Biochemist: Which surface of the target, a copper chaperone from Lactobacillales, does this antibody Fv cover?

Structural biologist: Mainly one helix, the loop after it and the strand that follows. Every structure and effect here comes from computer prediction, and none is measured.

Biochemist: The target sequence is MKKTYQIEGMKCEGCAKTVQETLAQVVGVTEVTVDLNEKTATVTGDATGQALTAALKDTPYRLLSI

The starting binder is VH: QVQLVQSGAEVKKPGSSVKVSCKASGGKISNFVISWVRQAPGQGLEWMGWISPFLGNTNYAQKFQGRVIITADESSNTAYMELNSLKSEDTAVYYCAKRGRFQLGKFTISPIYAFDIWGQGTMVTVSS VL: DIVLTQTPLSLPVSLGDQASISCRSSQSLLHSDGITFLHWYLQKPGQSPKLLIYKTSDRFSGVPDRFSGSGSGTDFTLKISRVEAEDLGVYFCSQGTQSYRLTFGAGTKLELK

The two are predicted to dock like this:
């Protein structure tokens, strides 16, 4: 499954790098692509939106469904 | 390049505990999913658990639940595995290993869910 | 937990032979993305295991192309087209996904006749 999420708070390349690293550690994720210009993360695998949201819990970034 | 260097061999008595260290170089331990795998003499590989230090989660194999504690210390760039209530059947070589990933583009990562880098192993002997 | 059964447990060969090692899973390893997280490691005597094949068929960096992996669902195979002395040791299959705890097969010892 491949799903794209809006990422609030992602302003810079360092932010994008942090978001990709964090989401890639969620169990079931097979690929993460972050688009800094669109402020999105596209996640491949069977990780739930809930698990991805929980992974960003202690960061300044928020995952929103599109 | 990433390396994992483990602490030295230990001899322990039944009922005691052991804490094995796994120091990373060539990368930050907080960016790795670290597993611990053991191998009894002449036997196969047995997964014990993993830690994702950035996410702060662990997952333990059912056999070791309640006896194993896996931690990581970012300041020393080191992961630890502590096994409590040791028995003679816990005599084994203990490995740490990291889950591999590919950086496919500037902002594209693909975890491979296999262990690409292994520590050299730590022999733990449990005998009276 | 998912049980991986390897056959044979010992595989005597002559150098230059083709070798084939089987790994059978107690349940399907097919992920919803169509990806199967079945991996192969080689452990040479006195060494740590080393990754050979990941995701059923993808060769890890530096692994010679004489190694190939195949299979789907519950049945997986590692093949070595021409065995060399450096290939001797114990081969382990392994599985692990977000949905399952990691497990290993018991190993197949590739050794000279």
């Amino acid at each position: 499954m491949k799903k794209t999420y809006q990422i609030e708070g992602m302003k810079c390349e360092g932010c994008a790098k942090t978001v990709q690293e964090t989401l890639a550690q969620v169990v079931g994720v097979t690929e993460v692509t972050v688009d800094l210009n669109e402020k999105t993360a596209t996640v491949t695998g069977d990780a739930t939106g809930q698990a991805l949201t929980a992974a960003l819990k202690d960061t300044p970034y928020r995952l929103l469904s599109i | 390049q990433v390396q994992l260097v483990q602490s030295g061999a230990e001899v322990k008595k039944p009922g005691s505990s052991v804490k094995v260290s796994c120091k990373a170089s060539g990368g930050k331990i907080s960016n790795f999913v670290i597993s611990w795998v053991r191998q009894a003499p002449g036997q196969g590989l047995e997964w014990m658990g993993w830690i994702s230090p950035f996410l702060g989660n662990t997952n333990y194999a059912q056999k070791f639940q309640g006896r194993v504690i896996i931690t990581a210390d970012e300041s020393s760039n080191t992961a630890y595995m502590e096994l409590n209530s040791l028995k003679s059947e816990d005599t084994a070589v203990y490995y740490c290993a990291k889950r591999g990933r590919f950086q496919l583009g500037k902002f594209t990562i693909s975890p491979i869910y296999a262990f690409d880098i292994w520590g050299q192993g730590t022999m733990v002997t449990v005998s009276s | 937990d998912i049980v991986l059964t390897q056959t044979p447990l010992s595989l005597p060969v002559s150098l230059g032979d083709q070798a084939s090692i089987s790994c059978r899973s107690s349940q399907s390893l097919l992920h919803s993305d169509g990806i199967t997280f079945l991996h192969w490691y080689l452990q040479k005597p006195g060494q740590s295991p080393k990754l050979l094949i990941y995701k059923t068929s993808d060769r890890f960096s530096g692994v010679p192309d004489r190694f190939s992996g195949s299979g789907s669902g519950t049945d997986f195979t590692l093949k070595i087209s021409r065995v060399e002395a450096e290939d001797l040791g114990v081969y382990f299959c392994s599985q692990g996904t977000q949905s399952y705890r990691l497990t290993f097969g018991a190993g197949t010892k590739l050794e000279l006749k």

Numbering runs sequentially along each chain. HC and LC mark the binder's heavy and light chains, and each candidate is compared with the incumbent, the best design so far.

Take HC p.Phe107Gly. This CDR-H3 ring rests against target Glu13, Ala16 and Val34, and its backbone hydrogen-bonds to Val34. What would you expect it to do to binding?

Structural biologist: Probably weaken it greatly. The candidate cannot be placed reliably on the target. Glycine presumably empties the space between helix and strand and loosens the loop.

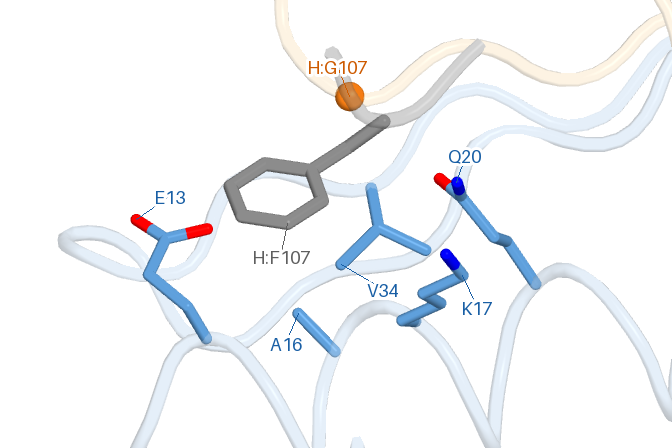
HC p.Phe107Gly near target Glu13, Ala16 and Val34, with the old side chain gray, the new one orange and target residues blue. Dashes in these pictures mark polar contacts in a single prediction; the text counts only contacts that most of the models share.

Biochemist: HC Leu55, in CDR-H2, touches target Gln25 and Ala55. Does p.Leu55Lys give better predicted affinity than the incumbent?

Structural biologist: No, far poorer. Lysine finds no lasting partner, and its charge probably suits this uncharged patch badly.

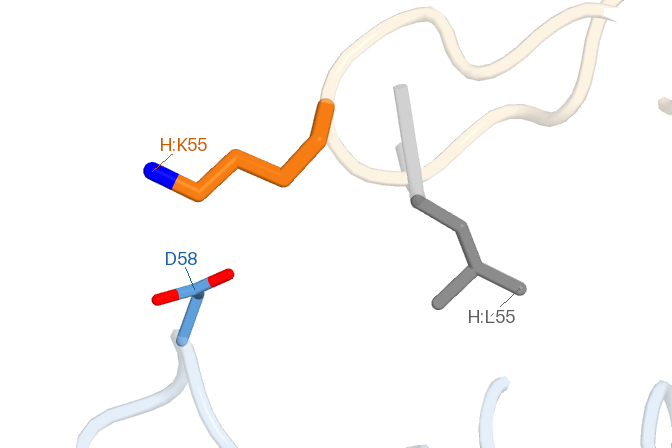
HC p.Leu55Lys with target Asp58, the old binder laid onto the new pose.

Biochemist: HC Ile109 lies against target Gln20 and Ala24 and pairs its backbone with Val32. How does p.Ile109Lys compare?

Structural biologist: It probably underperforms the incumbent by a wide margin. No dependable binding mode emerges, perhaps because a charge lands where a greasy side chain nestles against the helix.

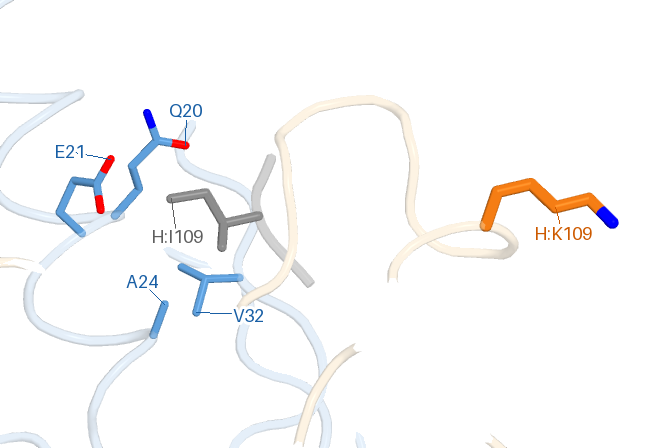
HC p.Ile109Lys laid onto the earlier pose, with target Gln20, Ala24 and Val32.

Biochemist: HC Arg101 forms a salt bridge with target Glu21. What should p.Arg101Gly do to binding?

Structural biologist: Probably weaken it. Glycine makes no persistent contact, and losing the charge pair is the likely cost.

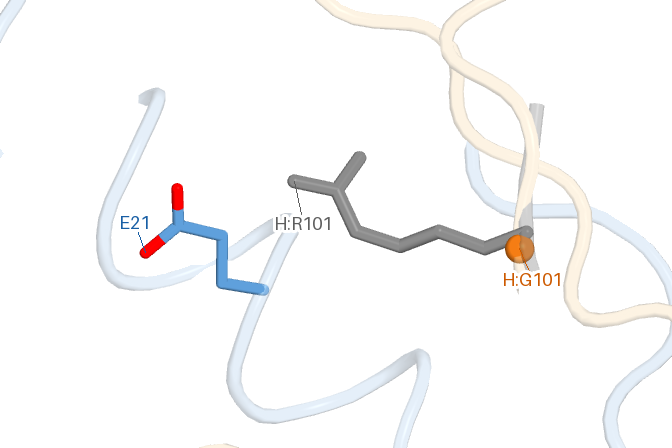
HC p.Arg101Gly with target Glu21.

Biochemist: Back to HC Phe107, on target Glu13, Ala16 and Val34. Does p.Phe107Val improve predicted affinity?

Structural biologist: No, it falls sharply. Valine keeps the backbone bond to Val34 and adds one to target Gln20, but the ring's contacts vanish, and HC Gln103 and Thr108 lose their bonds to Gln20. Taken with glycine, this suggests the site needs a large side chain.

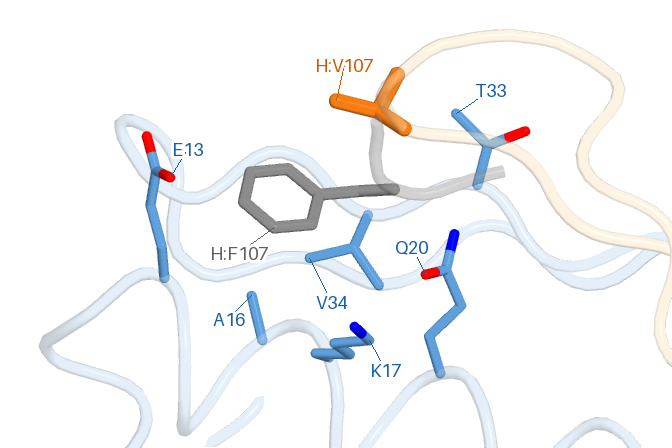
HC p.Phe107Val with target Glu13, Ala16, Gln20 and Val34.

Biochemist: HC Pro111 sits against target Thr30. How do you rate p.Pro111Tyr?

Structural biologist: It probably falls far short of the incumbent. Its position on the target is uncertain, so I can only guess that the aromatic ring fits poorly beside the strand.

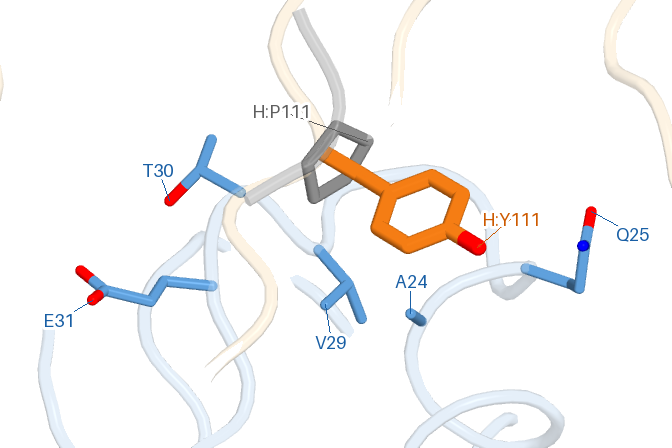
HC p.Pro111Tyr with target Ala24, Val29 and Thr30.

Biochemist: What do you expect from HC p.Ile109His, replacing the isoleucine that meets target Gln20, Ala24 and Val32?

Structural biologist: Probably much weaker binding, with no trustworthy placement. Histidine and lysine both introduce polar groups and give up isoleucine's branched shape, and either could be the problem.

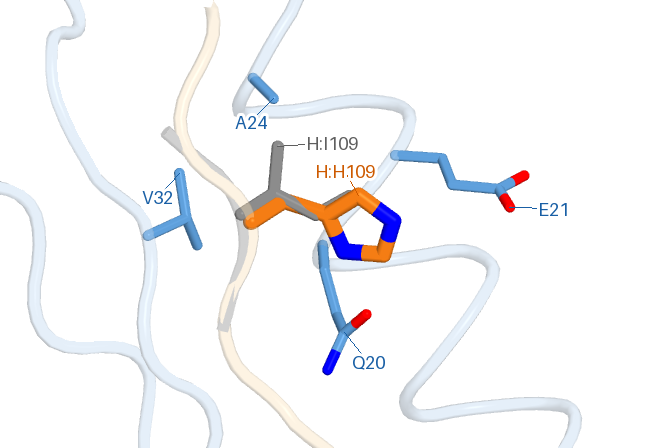
HC p.Ile109His with target Gln20, Ala24 and Val32.

Biochemist: HC Asn31, in CDR-H1, only grazes target Gln25. Does p.Asn31Ser give better predicted affinity?

Structural biologist: Yes, and this candidate becomes the incumbent. Serine also just brushes Gln25, so the contacts don't explain the gain.

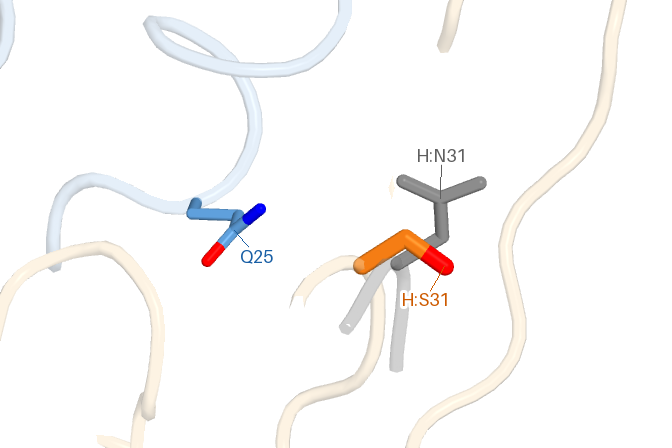
HC p.Asn31Ser with target Gln25.

Biochemist: HC Phe54, in CDR-H2, leans on target Thr22. How does p.Phe54Leu compare with the new incumbent?

Structural biologist: It probably outperforms it, and is carried forward. Leucine touches target Glu21, Thr22 and Gln25, while HC Ser30 gains a backbone hydrogen bond to Gln25 and HC Val33 also reaches that residue. The smaller side chain may let these loops settle closer to the helix.

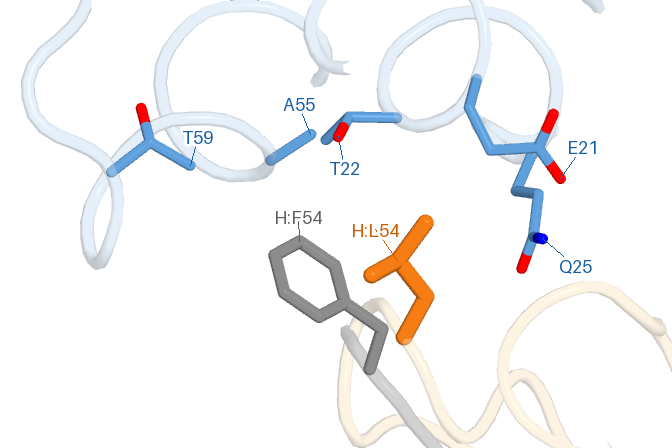
HC p.Phe54Leu with target Glu21, Thr22 and Gln25.

Biochemist: In this incumbent, HC Pro111 touches target Ala24 and Thr30. What would p.Pro111Leu do to binding?

Structural biologist: Probably strengthen it, so it is kept. Leucine contacts target Ala24, Val29 and Thr30 and forms a backbone hydrogen bond with Thr30. Nearby, HC Val33 moves from target Gln25 to Val27, HC Ser52 switches to Gln25's backbone, and HC Ser30 lets go.

Proline lacks a backbone NH, so replacing it may extend the pairing with the strand. Tyrosine has that NH too, though, so leucine's fit probably matters as well.

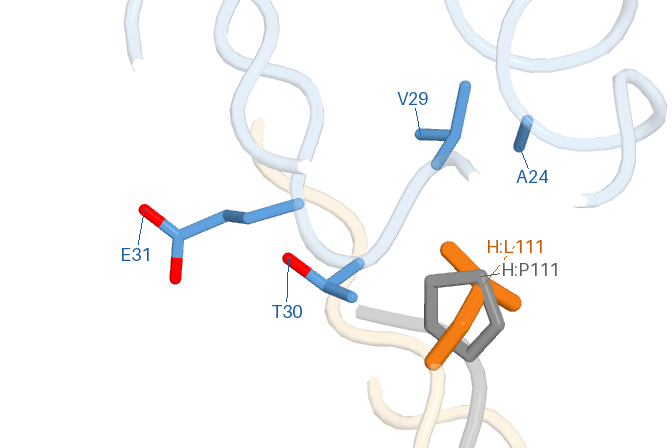
HC p.Pro111Leu with target Ala24, Val29 and Thr30.

Biochemist: HC Tyr113 hydrogen-bonds to the backbone of target Gly28 and Val29 and rests on Val29 and Thr30. Does p.Tyr113Trp raise predicted affinity?

Structural biologist: No, it is far poorer. Tryptophan holds no stable contact, and HC Ser31, Val33 and Ser52 lose theirs with target Gln25 and Val27. It lacks tyrosine's hydroxyl and may be too bulky for this loop.

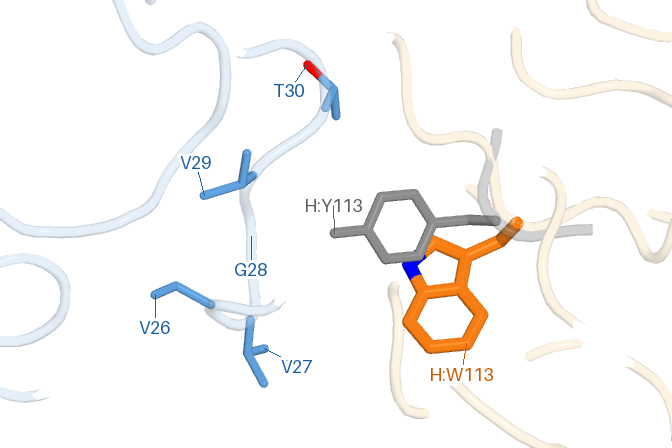
HC p.Tyr113Trp with target Gly28, Val29 and Thr30.

Biochemist: LC Asp58, in CDR-L2, has no regular partner on the target. How does p.Asp58Asn fare?

Structural biologist: It probably matches the incumbent, which stays. Asparagine has no partner either. The HC Val33 contact with target Val27 and the HC Ser52 bond to Gln25 drop out, so those seem dispensable.

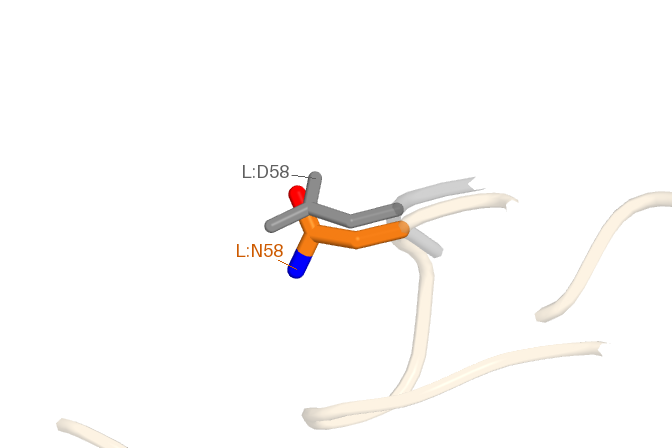
LC p.Asp58Asn, with no target residue close enough to draw.

Biochemist: LC Tyr100, in CDR-L3, covers target Val27 and Gly28. What do you expect p.Tyr100Ala to do to binding?

Structural biologist: Probably nothing much, and it is not adopted. Alanine loses those contacts, while HC Ser30, Val33 and Ser52 regroup around target Gln25 and HC Ser31 releases it. Either the ring contributes little or the rearrangement compensates.

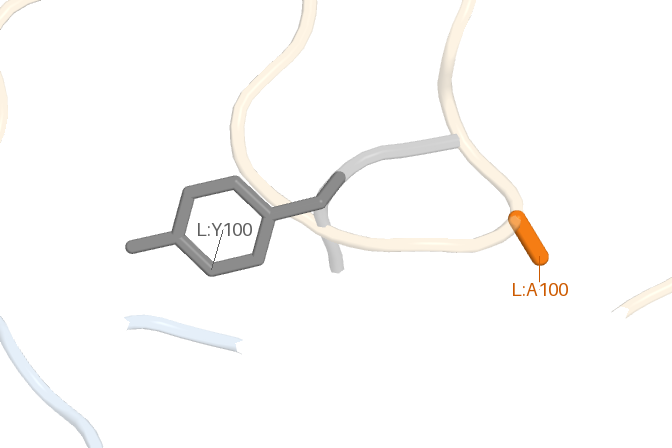
LC p.Tyr100Ala, the old binder laid onto the new pose, with no target residue close enough to draw.

Biochemist: HC Ile34, in CDR-H1, doesn't consistently touch the target. Does p.Ile34Leu give better predicted affinity?

Structural biologist: No, about equal, so isoleucine stays. Leucine also keeps off the interface, as you might expect of so conservative a substitution.

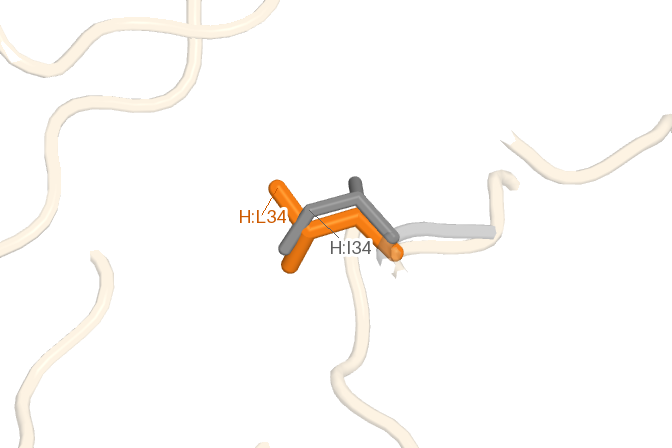
HC p.Ile34Leu, with no target residue close enough to draw.

Biochemist: LC Thr56, in CDR-L2, makes no lasting target contact. How do you rate p.Thr56Val?

Structural biologist: It probably performs like the incumbent and isn't kept. The similarly sized valine makes none either, and HC Leu54 slips off target Thr22 at no apparent cost.

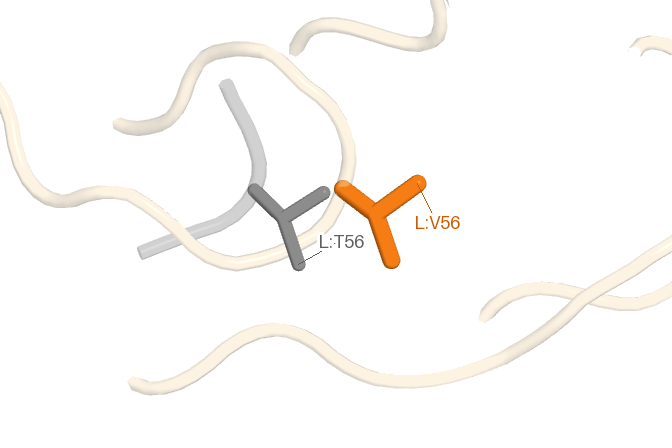
LC p.Thr56Val, with no target residue close enough to draw.

Biochemist: HC Leu55 now touches target Gln25, Val26 and Ala55. What should p.Leu55Trp do to binding?

Structural biologist: Probably weaken it greatly. Tryptophan still touches Val26 and Ala55 and hydrogen-bonds to Gln25's backbone, but HC Ser31, Val33 and Ser52 lose their contacts. Those also vanish in a neutral candidate, so they don't explain the drop. Alongside lysine, the result suggests a preference for a compact nonpolar residue.

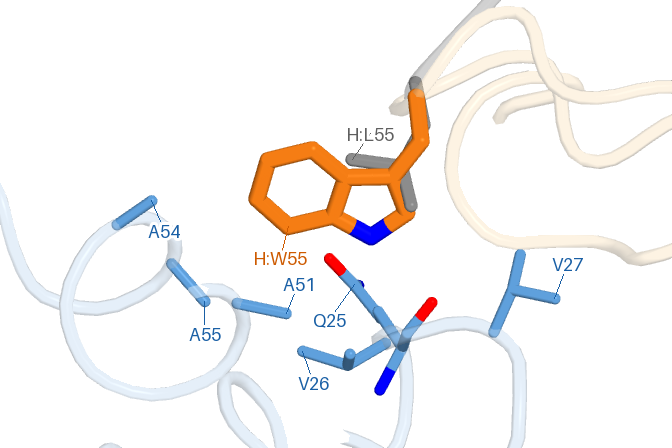
HC p.Leu55Trp with target Gln25, Val26 and Ala55, the old binder laid onto the new pose.

Biochemist: Which design comes out best overall?

Structural biologist: HC p.Asn31Ser/p.Phe54Leu/p.Pro111Leu, with LC unchanged. It is predicted to bind far better than the start, and its interface is modelled with confidence.

Its sequence is VH: QVQLVQSGAEVKKPGSSVKVSCKASGGKISSFVISWVRQAPGQGLEWMGWISPLLGNTNYAQKFQGRVIITADESSNTAYMELNSLKSEDTAVYYCAKRGRFQLGKFTISLIYAFDIWGQGTMVTVSS VL: DIVLTQTPLSLPVSLGDQASISCRSSQSLLHSDGITFLHWYLQKPGQSPKLLIYKTSDRFSGVPDRFSGSGSGTDFTLKISRVEAEDLGVYFCSQGTQSYRLTFGAGTKLELK

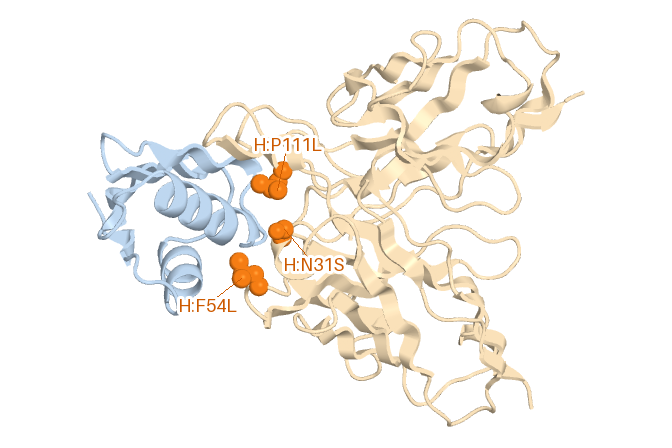
The whole final complex, with the target pale blue, the binder pale orange and side chains that differ from the start as orange spheres.

Biochemist: So what does this target want from a binder?

Structural biologist: The predictions favor a CDR-H3 that pairs its backbone with target Thr30, Val32 and Val34 while laying nonpolar side chains against the helix. That means a large ring at HC 107, isoleucine at HC 109 and leucine at HC 111. They also favor HC Arg101 opposite target Glu21, HC Tyr113 bonding to the target loop's backbone, leucines at HC 54 and 55 around target Gln25, and, for unclear reasons, serine at HC 31.

They argue against shrinking HC 107, removing HC Arg101, putting polar or charged groups at HC 109, lysine at HC 55, tyrosine at HC 111, or tryptophan at HC 55 or 113. The substitutions tried at HC 34 and LC 56, 58 and 100 make little predicted difference.